# Shaping a minibinder for a Micromonosporaceae decarboxylase

An arginine, long and positively charged among small alanines and valines, is the most distinctive residue of this largely helical site. The target is 2-oxo-4-hydroxy-4-carboxy-5-ureidoimidazoline decarboxylase from Micromonosporaceae, and the binder has 90 residues. All structures and binding effects here are predictions from computer models, with nothing measured.

Target sequence: MATISASGHTLDSFNTAPPDRAARDLLACCAVPAWASALVDRRPYPDLGVLLAVADAALAALSWEEVASALAAHPRIGERPAGADRESAWSRREQAGVADADTRTRAELAVANREYEARFGHLFLIFASGRTDTELLAAARRRLRNDDETERRVVHQELRRIARLRLERLLTDDPAESPVRGAVDPGGLRGAGGPGHG

Starting binder: QRKLTREQFEAAVDSLQEYIQDRIQELKTSDLSPKERRKRKNRIKRAIKYLLPFIFDESEESGIPISSFDVYVDFDDDNFEFDLDLKLKQ

Predicted structure:
């Protein structure tokens, strides 16, 4: 049992990838070009935990306009994207708690999404991983009562949680989360040059 | 353009410091081979070497001046300590 983790090799590939490839991989985690650019500019990172902390600091600093622009890249909760790409696979896994929701609960989530969008003018964003369909629906209904300023702060915090999870996945070589290895080079792990460059 | 507030800067430093402290605690409490222990020590050292320039670079970029900065590191034998005391100007 010699294999400890591929995360160190994945991180090394990210650290040495061409800037445009590294930025594209980061945009899959959070679709804000300024955030992705800031992280590319601070390479190399010595380990995943340092990268995660720096990434979250840059996410915390985003303006509302930047946060709102990132929302357009996310499917509505309860919608199951069918694509084979990395973002679609991540979205399906993040919504595992809704995967077996009955037809009534899915219909209620769809209504909640529409009411939320009508009230706030943007998609309902929530960190769904590890939460049940009942919890997600209750959160949507509860947040519908927030004022705009409060809800913007909540959305910002949810975006930070989602981006963190996706960044963790990007830098770990998890086959269950990347079913299209032949179609897209995962995170530049394979496209960065040789291993062993330090 | 995206400057950290004072609170965001402190939170980022705290997060990195906590990450490093957690790795040190894991090293102290884990039953590791000498080779694995050495690898973990080296990762911790690299994280510390990243953190220190990050603090000063971010202080300059965000315009948040530092009033004092004290670092203690002790890596002798199995006594692995790191302490950072950062104070920002008012």
């Amino acid at each position: 049992m010699a294999t400890i983790s591929a995360s160190g090799h994945t991180l090394d590939s990210f650290n040495t990838a061409p800037p445009d490839r590294a930025a594209r991989d980061l945009l899959a985690c959070c679709a804000v070009p300024a955030w992705a650019s800031a992280l590319v500019d601070r390479r190399p990172y010595p380990d995943l935990g340092v990268l995660l902390a720096v990434a979250d600091a840059a996410l915390a600093a985003l303006s509302w306009e930047e946060v709102a622009s990132a929302l357009a890249a996310h499917p509505r909760i309860g919608e199951r994207p069918a694509g084979a790409d990395r973002e679609s696979a991540w979205s399906r896994r993040e919504q595992a708690g809704v995967a077996d929701a009955d037809t009534r609960t899915r219909a209620e989530l769809a209504v909640a999404n529409r009411e939320y969008e009508a009230r706030f003018g943007h998609l309902f964003l929530i960190f769904a991983s590890g939460r049940t369909d009942t919890e997600l629906l209750a959160a949507a209904r509860r947040r519908l009562r927030n004022d705009d300023e409060t809800e913007r702060r909540v959305v910002h915090q949810e975006l930070r949680r989602i981006a963190r999870l996706r960044l963790e996945r990007l830098l770990t070589d998890d086959p269950a989360e990347s079913p299209v290895r032949g179609a897209v080079d995962p995170g530049g792990l394979r496209g960065a040059g040789g291993p062993g460059h330090g | 353009q995206r400057k950290l507030t004072r609170e965001q800067f402190e939170a980022a430093v705290d997060s990195l410091q906590e990450y490093i402290q957690d790795r040190i605690q894991e090293l102290k409490t884990s039953d590791l081979s000498p080779k694995e222990r050495r690898k973990r020590k080296n990762r911790i050292k690299r994280a510390i070497k990243y953190l220190l320039p990050f603090i000063f670079d971010e202080s300059e970029e965000s315009g948040i001046p530092i009033s004092s900065f004290d670092v203690y590191v002790d890596f002798d034998d199995d006594n692995f300590e790191f302490d950072l005391d950062l104070k920002l100007k008012q």

Initially, the binder's L4 and Q8 rest against target A61, while A12, L16 and Y19 on its first helix meet target A57, A53 and G49 respectively. From its second helix, Y50 touches target P46 and V50, F54 touches target R42 and V54, and E58 forms a salt bridge with R42. Each round alters the current lead, the best binder so far.

## Round 1: R to E at position 46, Y to G at position 50

Can you tell me whether these replacements improve or worsen predicted binding? They worsen it greatly, leaving no reliable placement of the binder. Its R46 has no steady contact to lose, but Y50 covers target P46 and V50. Glycine removes that cover and tends to destabilize helices, a plausible cause, though the charge reversal may contribute.

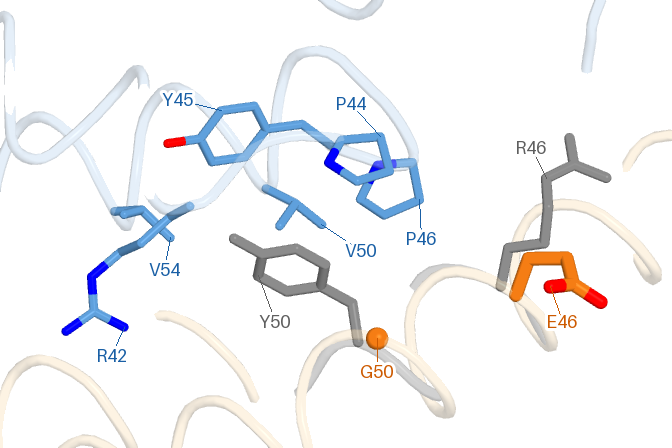
Binder replacements R to E at position 46 and Y to G at position 50 near target P46 and V50, with old side chains gray, new ones orange and target residues blue. Here and below, any dashes link polar atoms that lie close in one sampled model; the text goes by what most predictions agree on, which may be fewer bonds.

## Round 2: Q to E at position 8, Q to A at position 17

Could this pair cost the binder some of its grip? Yes, the predicted grip loosens sharply, and the pose becomes uncertain. Binder Q8 lies against target A61, whose methyl group offers nothing to offset glutamate's charge. Binder Q17 has no lasting contact, but an indirect effect cannot be excluded.

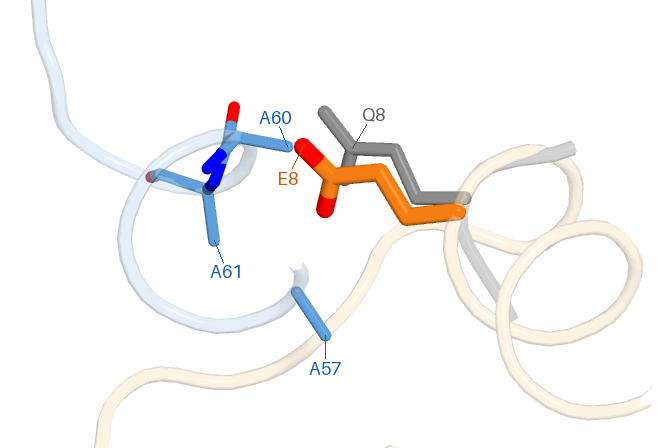
Q to E at binder position 8, beside target A57, A60 and A61.

## Round 3: R to K at position 2, Q to M at position 17

Could you advise me whether these replacements weaken or strengthen the modelled grip? They weaken it severely, and no convincing complex emerges. Binder R2 only grazes target A61, L62, S63 and E66, and lysine keeps its charge. With Q17 making no steady contact, the interface offers little explanation.

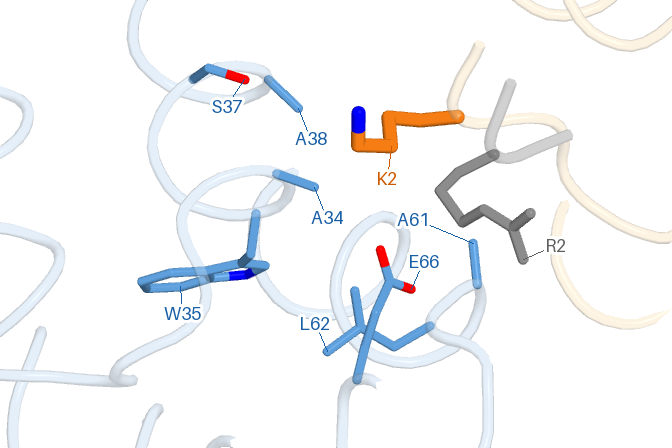
R to K at binder position 2, with target A61, L62 and E66.

## Round 4: L to T at position 16, Y to L at position 19

Do these replacements improve or worsen predicted binding? They make it much worse, with no dependable pose. Binder L16 sits on target A53 and Y19 on G49. Such small residues leave room for large partners, so shrinking both side chains may leave the surface poorly covered.

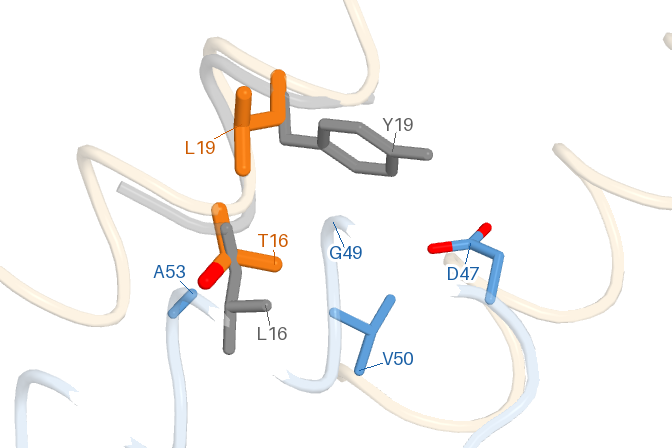
Binder replacements L to T at position 16 and Y to L at position 19, facing target G49, V50 and A53.

## Round 5: R to N at position 2, A to L at position 47

Could these changes loosen the binder's hold? Yes, the computed hold is far weaker, and its position is unresolved. Asparagine shortens binder residue 2 and removes its charge near target E66. Leucine adds bulk where binder A47 just brushes target V50, so crowding is another possibility.

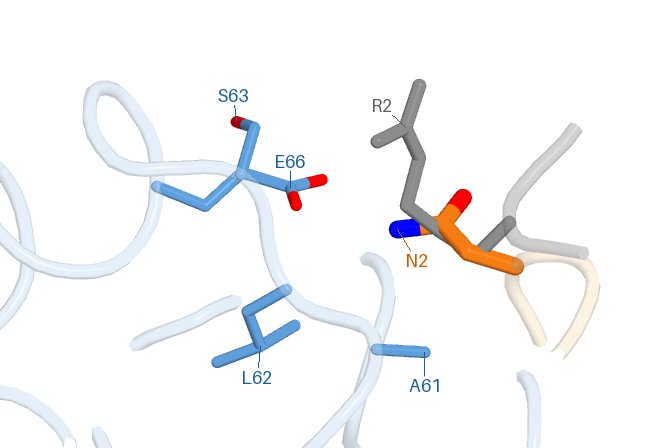
R to N at binder position 2, near target A61, L62, S63 and E66.

## Round 6: Q to R at position 1

Does this replacement weaken or strengthen the predicted grip? It strengthens it, and the variant becomes the current lead. Neither glutamine nor arginine here touches the target steadily, but the neighboring binder R2 now settles against target E66. The benefit may be indirect, through the arrangement of the binder's opening loop.

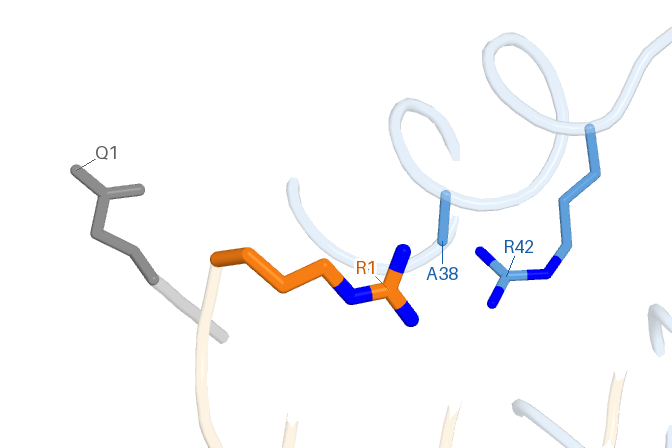
Q to R at binder position 1, with target A38 and R42.

## Round 7: R to Y at position 2

Can you tell me whether tyrosine here improves or worsens binding? The prediction is far worse, with no trustworthy pose. In the current lead, binder R2 lies against target E66 and forms a salt bridge with it. Tyrosine cannot supply that positive charge, which probably matters in this arrangement.

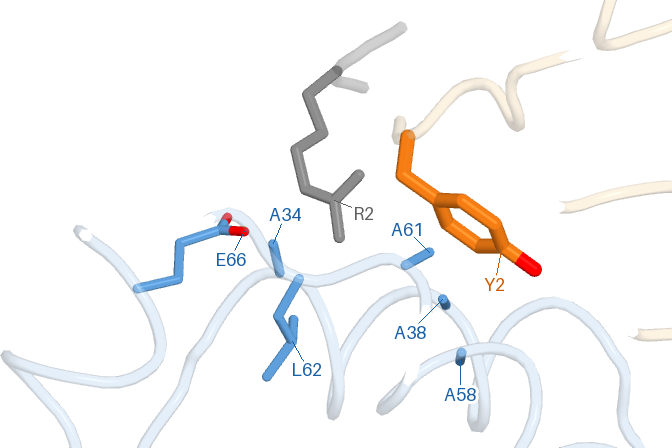
R to Y at binder position 2, among target A34, A38, L62 and E66.

## Round 8: R to I at position 46, Y to E at position 50

Could this pair cost the binder some grip? Yes, a great deal in the model, which no longer places it reliably. In the current lead, binder R46 touches target P46 and forms a salt bridge with D47. Binder Y50 covers target Y45, P46 and V50 and hydrogen-bonds to the R42 backbone. Isoleucine forfeits the bridge, while glutamate brings charge to a nonpolar patch; either could hurt.

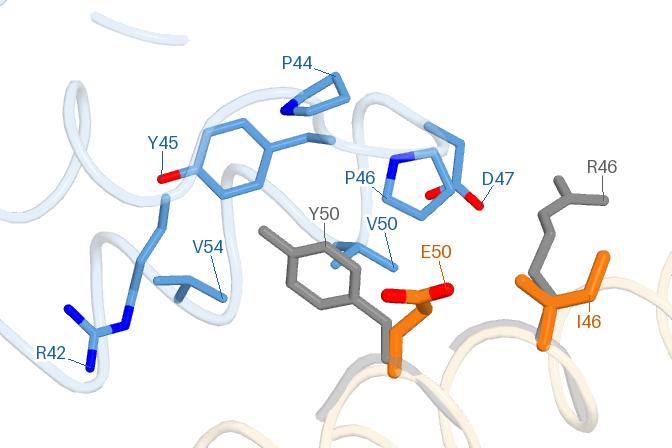
Binder replacements R to I at position 46 and Y to E at position 50, beside target Y45, P46, D47 and V50.

## Round 9: Y to F at position 50

Would you expect this replacement to weaken or strengthen the grip? It is predicted to weaken it, so the current lead stands. Phenylalanine keeps the contacts with target Y45, P46 and V50 and adds V54, but lacks the hydroxyl for bonding to the target's R42 backbone. In this binder, the extra packing apparently does not repay that loss.

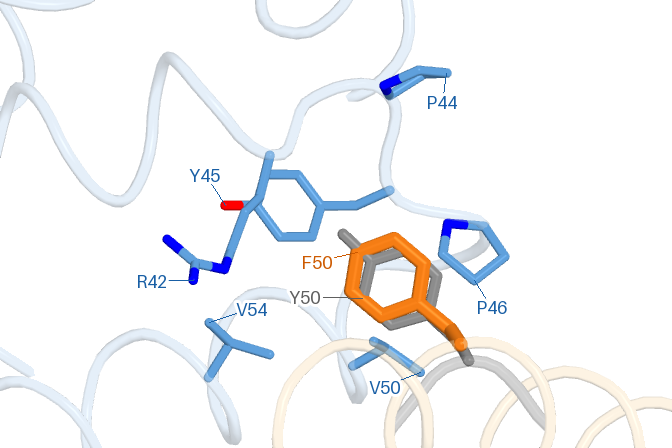
Y to F at binder position 50, with target R42, Y45, P46, V50 and V54.

## Round 10: A to I at position 12, F to L at position 54

Do these replacements improve or worsen modelled binding? They improve it, and both enter the current lead. Binder I12 keeps alanine's contact with target A57 and reaches A61, while binder L54 touches target R42 and V54 as phenylalanine did. Binder L16 also gains target V54.

This comes despite the loss of binder L4's contact with target A61, A11's with A60, and S15's hydrogen bond to D56. Redistributing nonpolar bulk may fit the target helix better, though neither replacement can be credited alone.

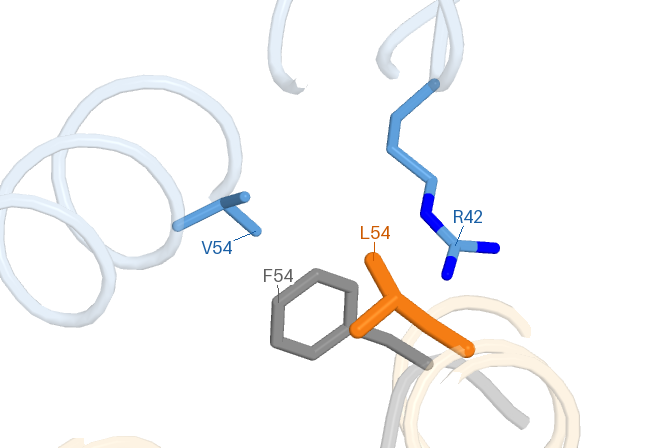
F to L at binder position 54, against target R42 and V54.

## Round 11: Y to L at position 50, E to K at position 58

Could these replacements loosen the grip? Yes, the predicted loss is large, and no clear pose remains. Leucine gives up the binder's ring over target Y45, P46 and V50, along with its hydrogen bond. Lysine puts a positive charge where binder E58 pairs with target R42, plausibly turning attraction into repulsion.

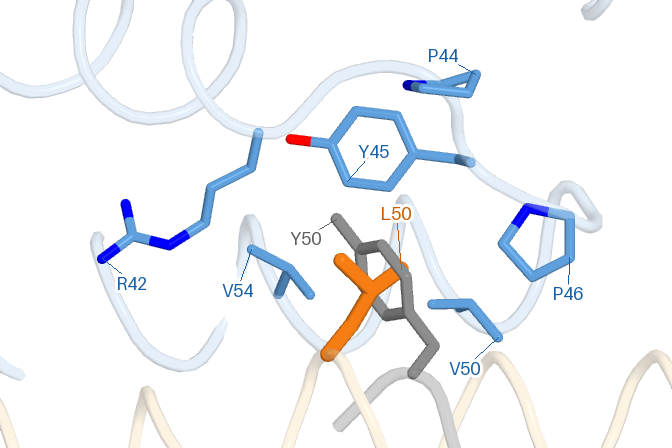
Y to L at binder position 50, near target R42, Y45, P46 and V50.

## Round 12: Y to F at position 50, E to D at position 61

Could you advise me whether this pair weakens or strengthens the computed grip? It strengthens it, and both are carried forward. Binder F50 again trades the hydrogen bond for contact with target V54, while binder residue 61 has no steady contact before or after.

The pose shifts, however. Binder R2 leaves target E66 for S37 and A38, gaining a backbone hydrogen bond to D41, and binder Q8 loses its bond to the target's A61 backbone. Since phenylalanine alone fares worse in round 9, its value seems to depend on the aspartate, the round 10 replacements, or both.

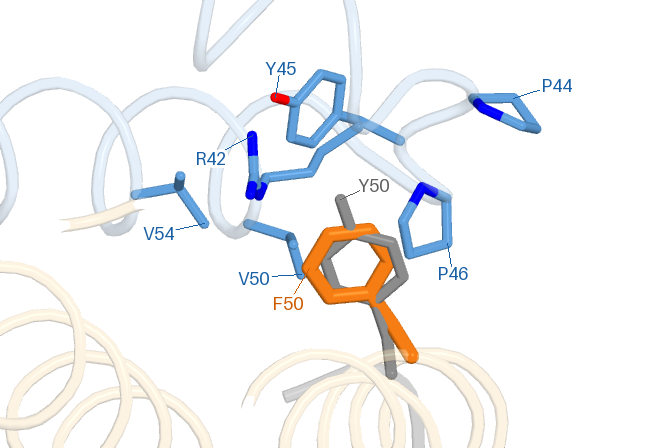
Y to F at binder position 50, beside target Y45, P46, V50 and V54.

## Round 13: R to E at position 2

Does reversing this charge improve or worsen binding? Neither; the prediction looks neutral, and the current lead stays. Like arginine, the binder's glutamate touches target A34, S37 and A38 and keeps backbone hydrogen bonds to D41 and R42. Away from target E66, this position appears to rely more on its backbone than its charge.

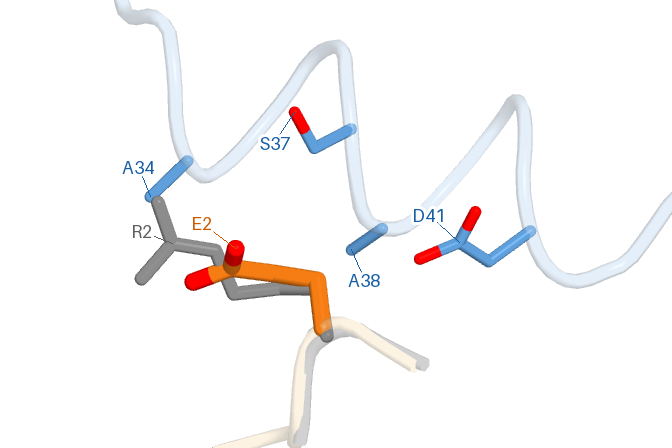
R to E at binder position 2, with target A34, S37, A38 and D41.

## Round 14: A to L at position 11, S to A at position 15

Could this pair cost the binder some hold? No, the modelled hold stays about the same, and neither is kept. Binder L11 extends alanine's contact with target A57 to A60 and A61, and binder E7 gains A61 too. Binder A15 rests on target A53 but loses serine's hydrogen bond to that residue's backbone. The gains and the loss may cancel.

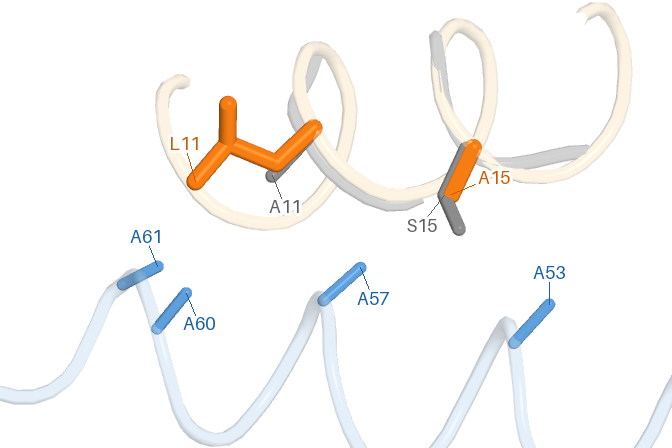
Binder replacements A to L at position 11 and S to A at position 15, along target A53, A57, A60 and A61.

## Round 15: R to T at position 2, Y to E at position 19

Do these replacements weaken or strengthen the predicted grip? Neither; it is essentially unchanged, so the current lead remains. Binder T2 keeps the backbone bonds, loses target A34 and adds hydrogen bonds to S37 and D41. Binder E19 still touches target G49 but loses tyrosine's contact with V50 and bond to D47. Binder R23 now forms a salt bridge with target D47, perhaps compensating.

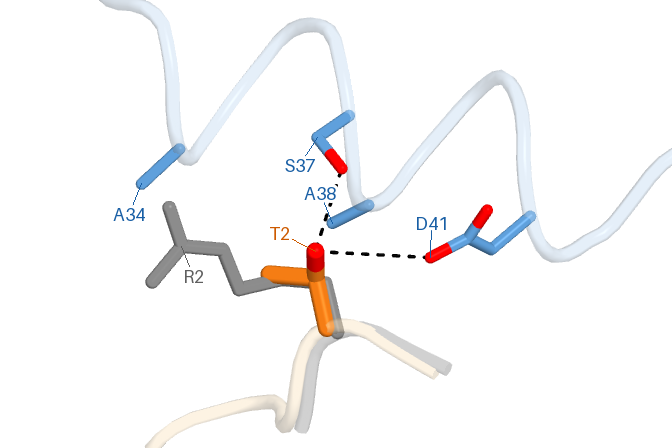
R to T at binder position 2, beside target A34, S37, A38 and D41.

## Round 16: I to V at position 12, E to M at position 58

Can you tell me whether these replacements improve or worsen predicted binding? They worsen it, and both are dropped. Binder I12 now spans target V54 and A57, whereas the shorter valine reaches only A57. Methionine merely skims target R42, without glutamate's salt bridge. Either loss could matter.

The pose also moves: binder R1 leaves target D41, and R2 abandons A34 and S37 to pair with E66. New contacts from binder Q8 to the target's A61 backbone and L16 to A53 evidently do not make up the difference.

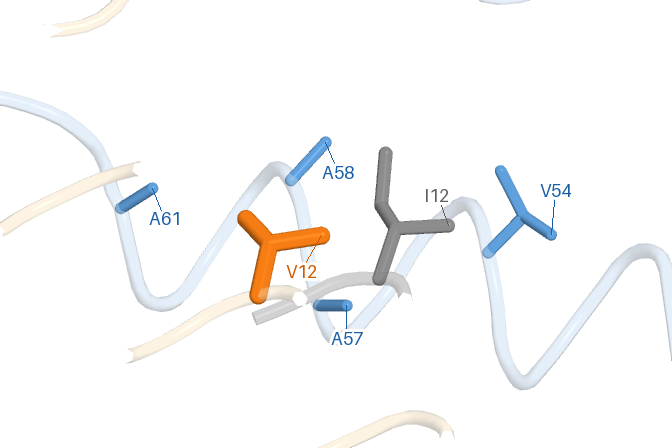
I to V at binder position 12, facing target V54, A57, A58 and A61.

## What this target wants from a binder

The best design comes from round 12, with a confidently modelled interface and far better predicted binding than the start. It carries Q to R at position 1, A to I at position 12, Y to F at position 50, F to L at position 54 and E to D at position 61.

Final binder: RRKLTREQFEAIVDSLQEYIQDRIQELKTSDLSPKERRKRKNRIKRAIKFLLPLIFDESEDSGIPISSFDVYVDFDDDNFEFDLDLKLKQ

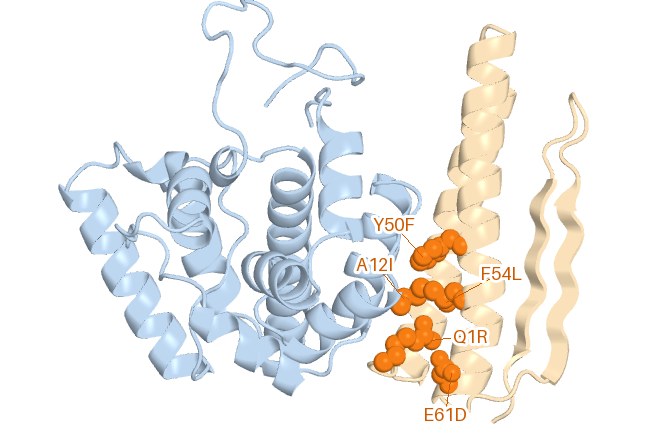
The whole final complex, with the target pale blue, the binder pale orange and side chains that differ from the start as orange spheres.

The predictions favor nonpolar cover over target V50, V54 and A57, supplied by binder I12 and L16, with Y19 reaching G49 and V50. Binder position 50 does best with an aromatic ring over target Y45, P46 and V50; the choice between tyrosine and phenylalanine depends on the surrounding design.

Around that core, they favor an acidic side chain at binder position 58 to pair with target R42. Binder Q8 and S15 hydrogen-bond to the target backbone at A58 and A53, although S15 can be traded away alongside a larger residue 11. Arginine is preferred to glutamine at binder position 1, where it ends up against target D41 despite the like charge of R42 nearby. Binder position 2 is sensitive while near target E66, but accepts glutamate or threonine once its backbone bonds to D41 and R42.

The models argue against giving up the ring at binder position 50, removing the acid at 58, or trimming the nonpolar side chains at 12 and 16. Those warnings all come from paired replacements, so each position's share remains uncertain.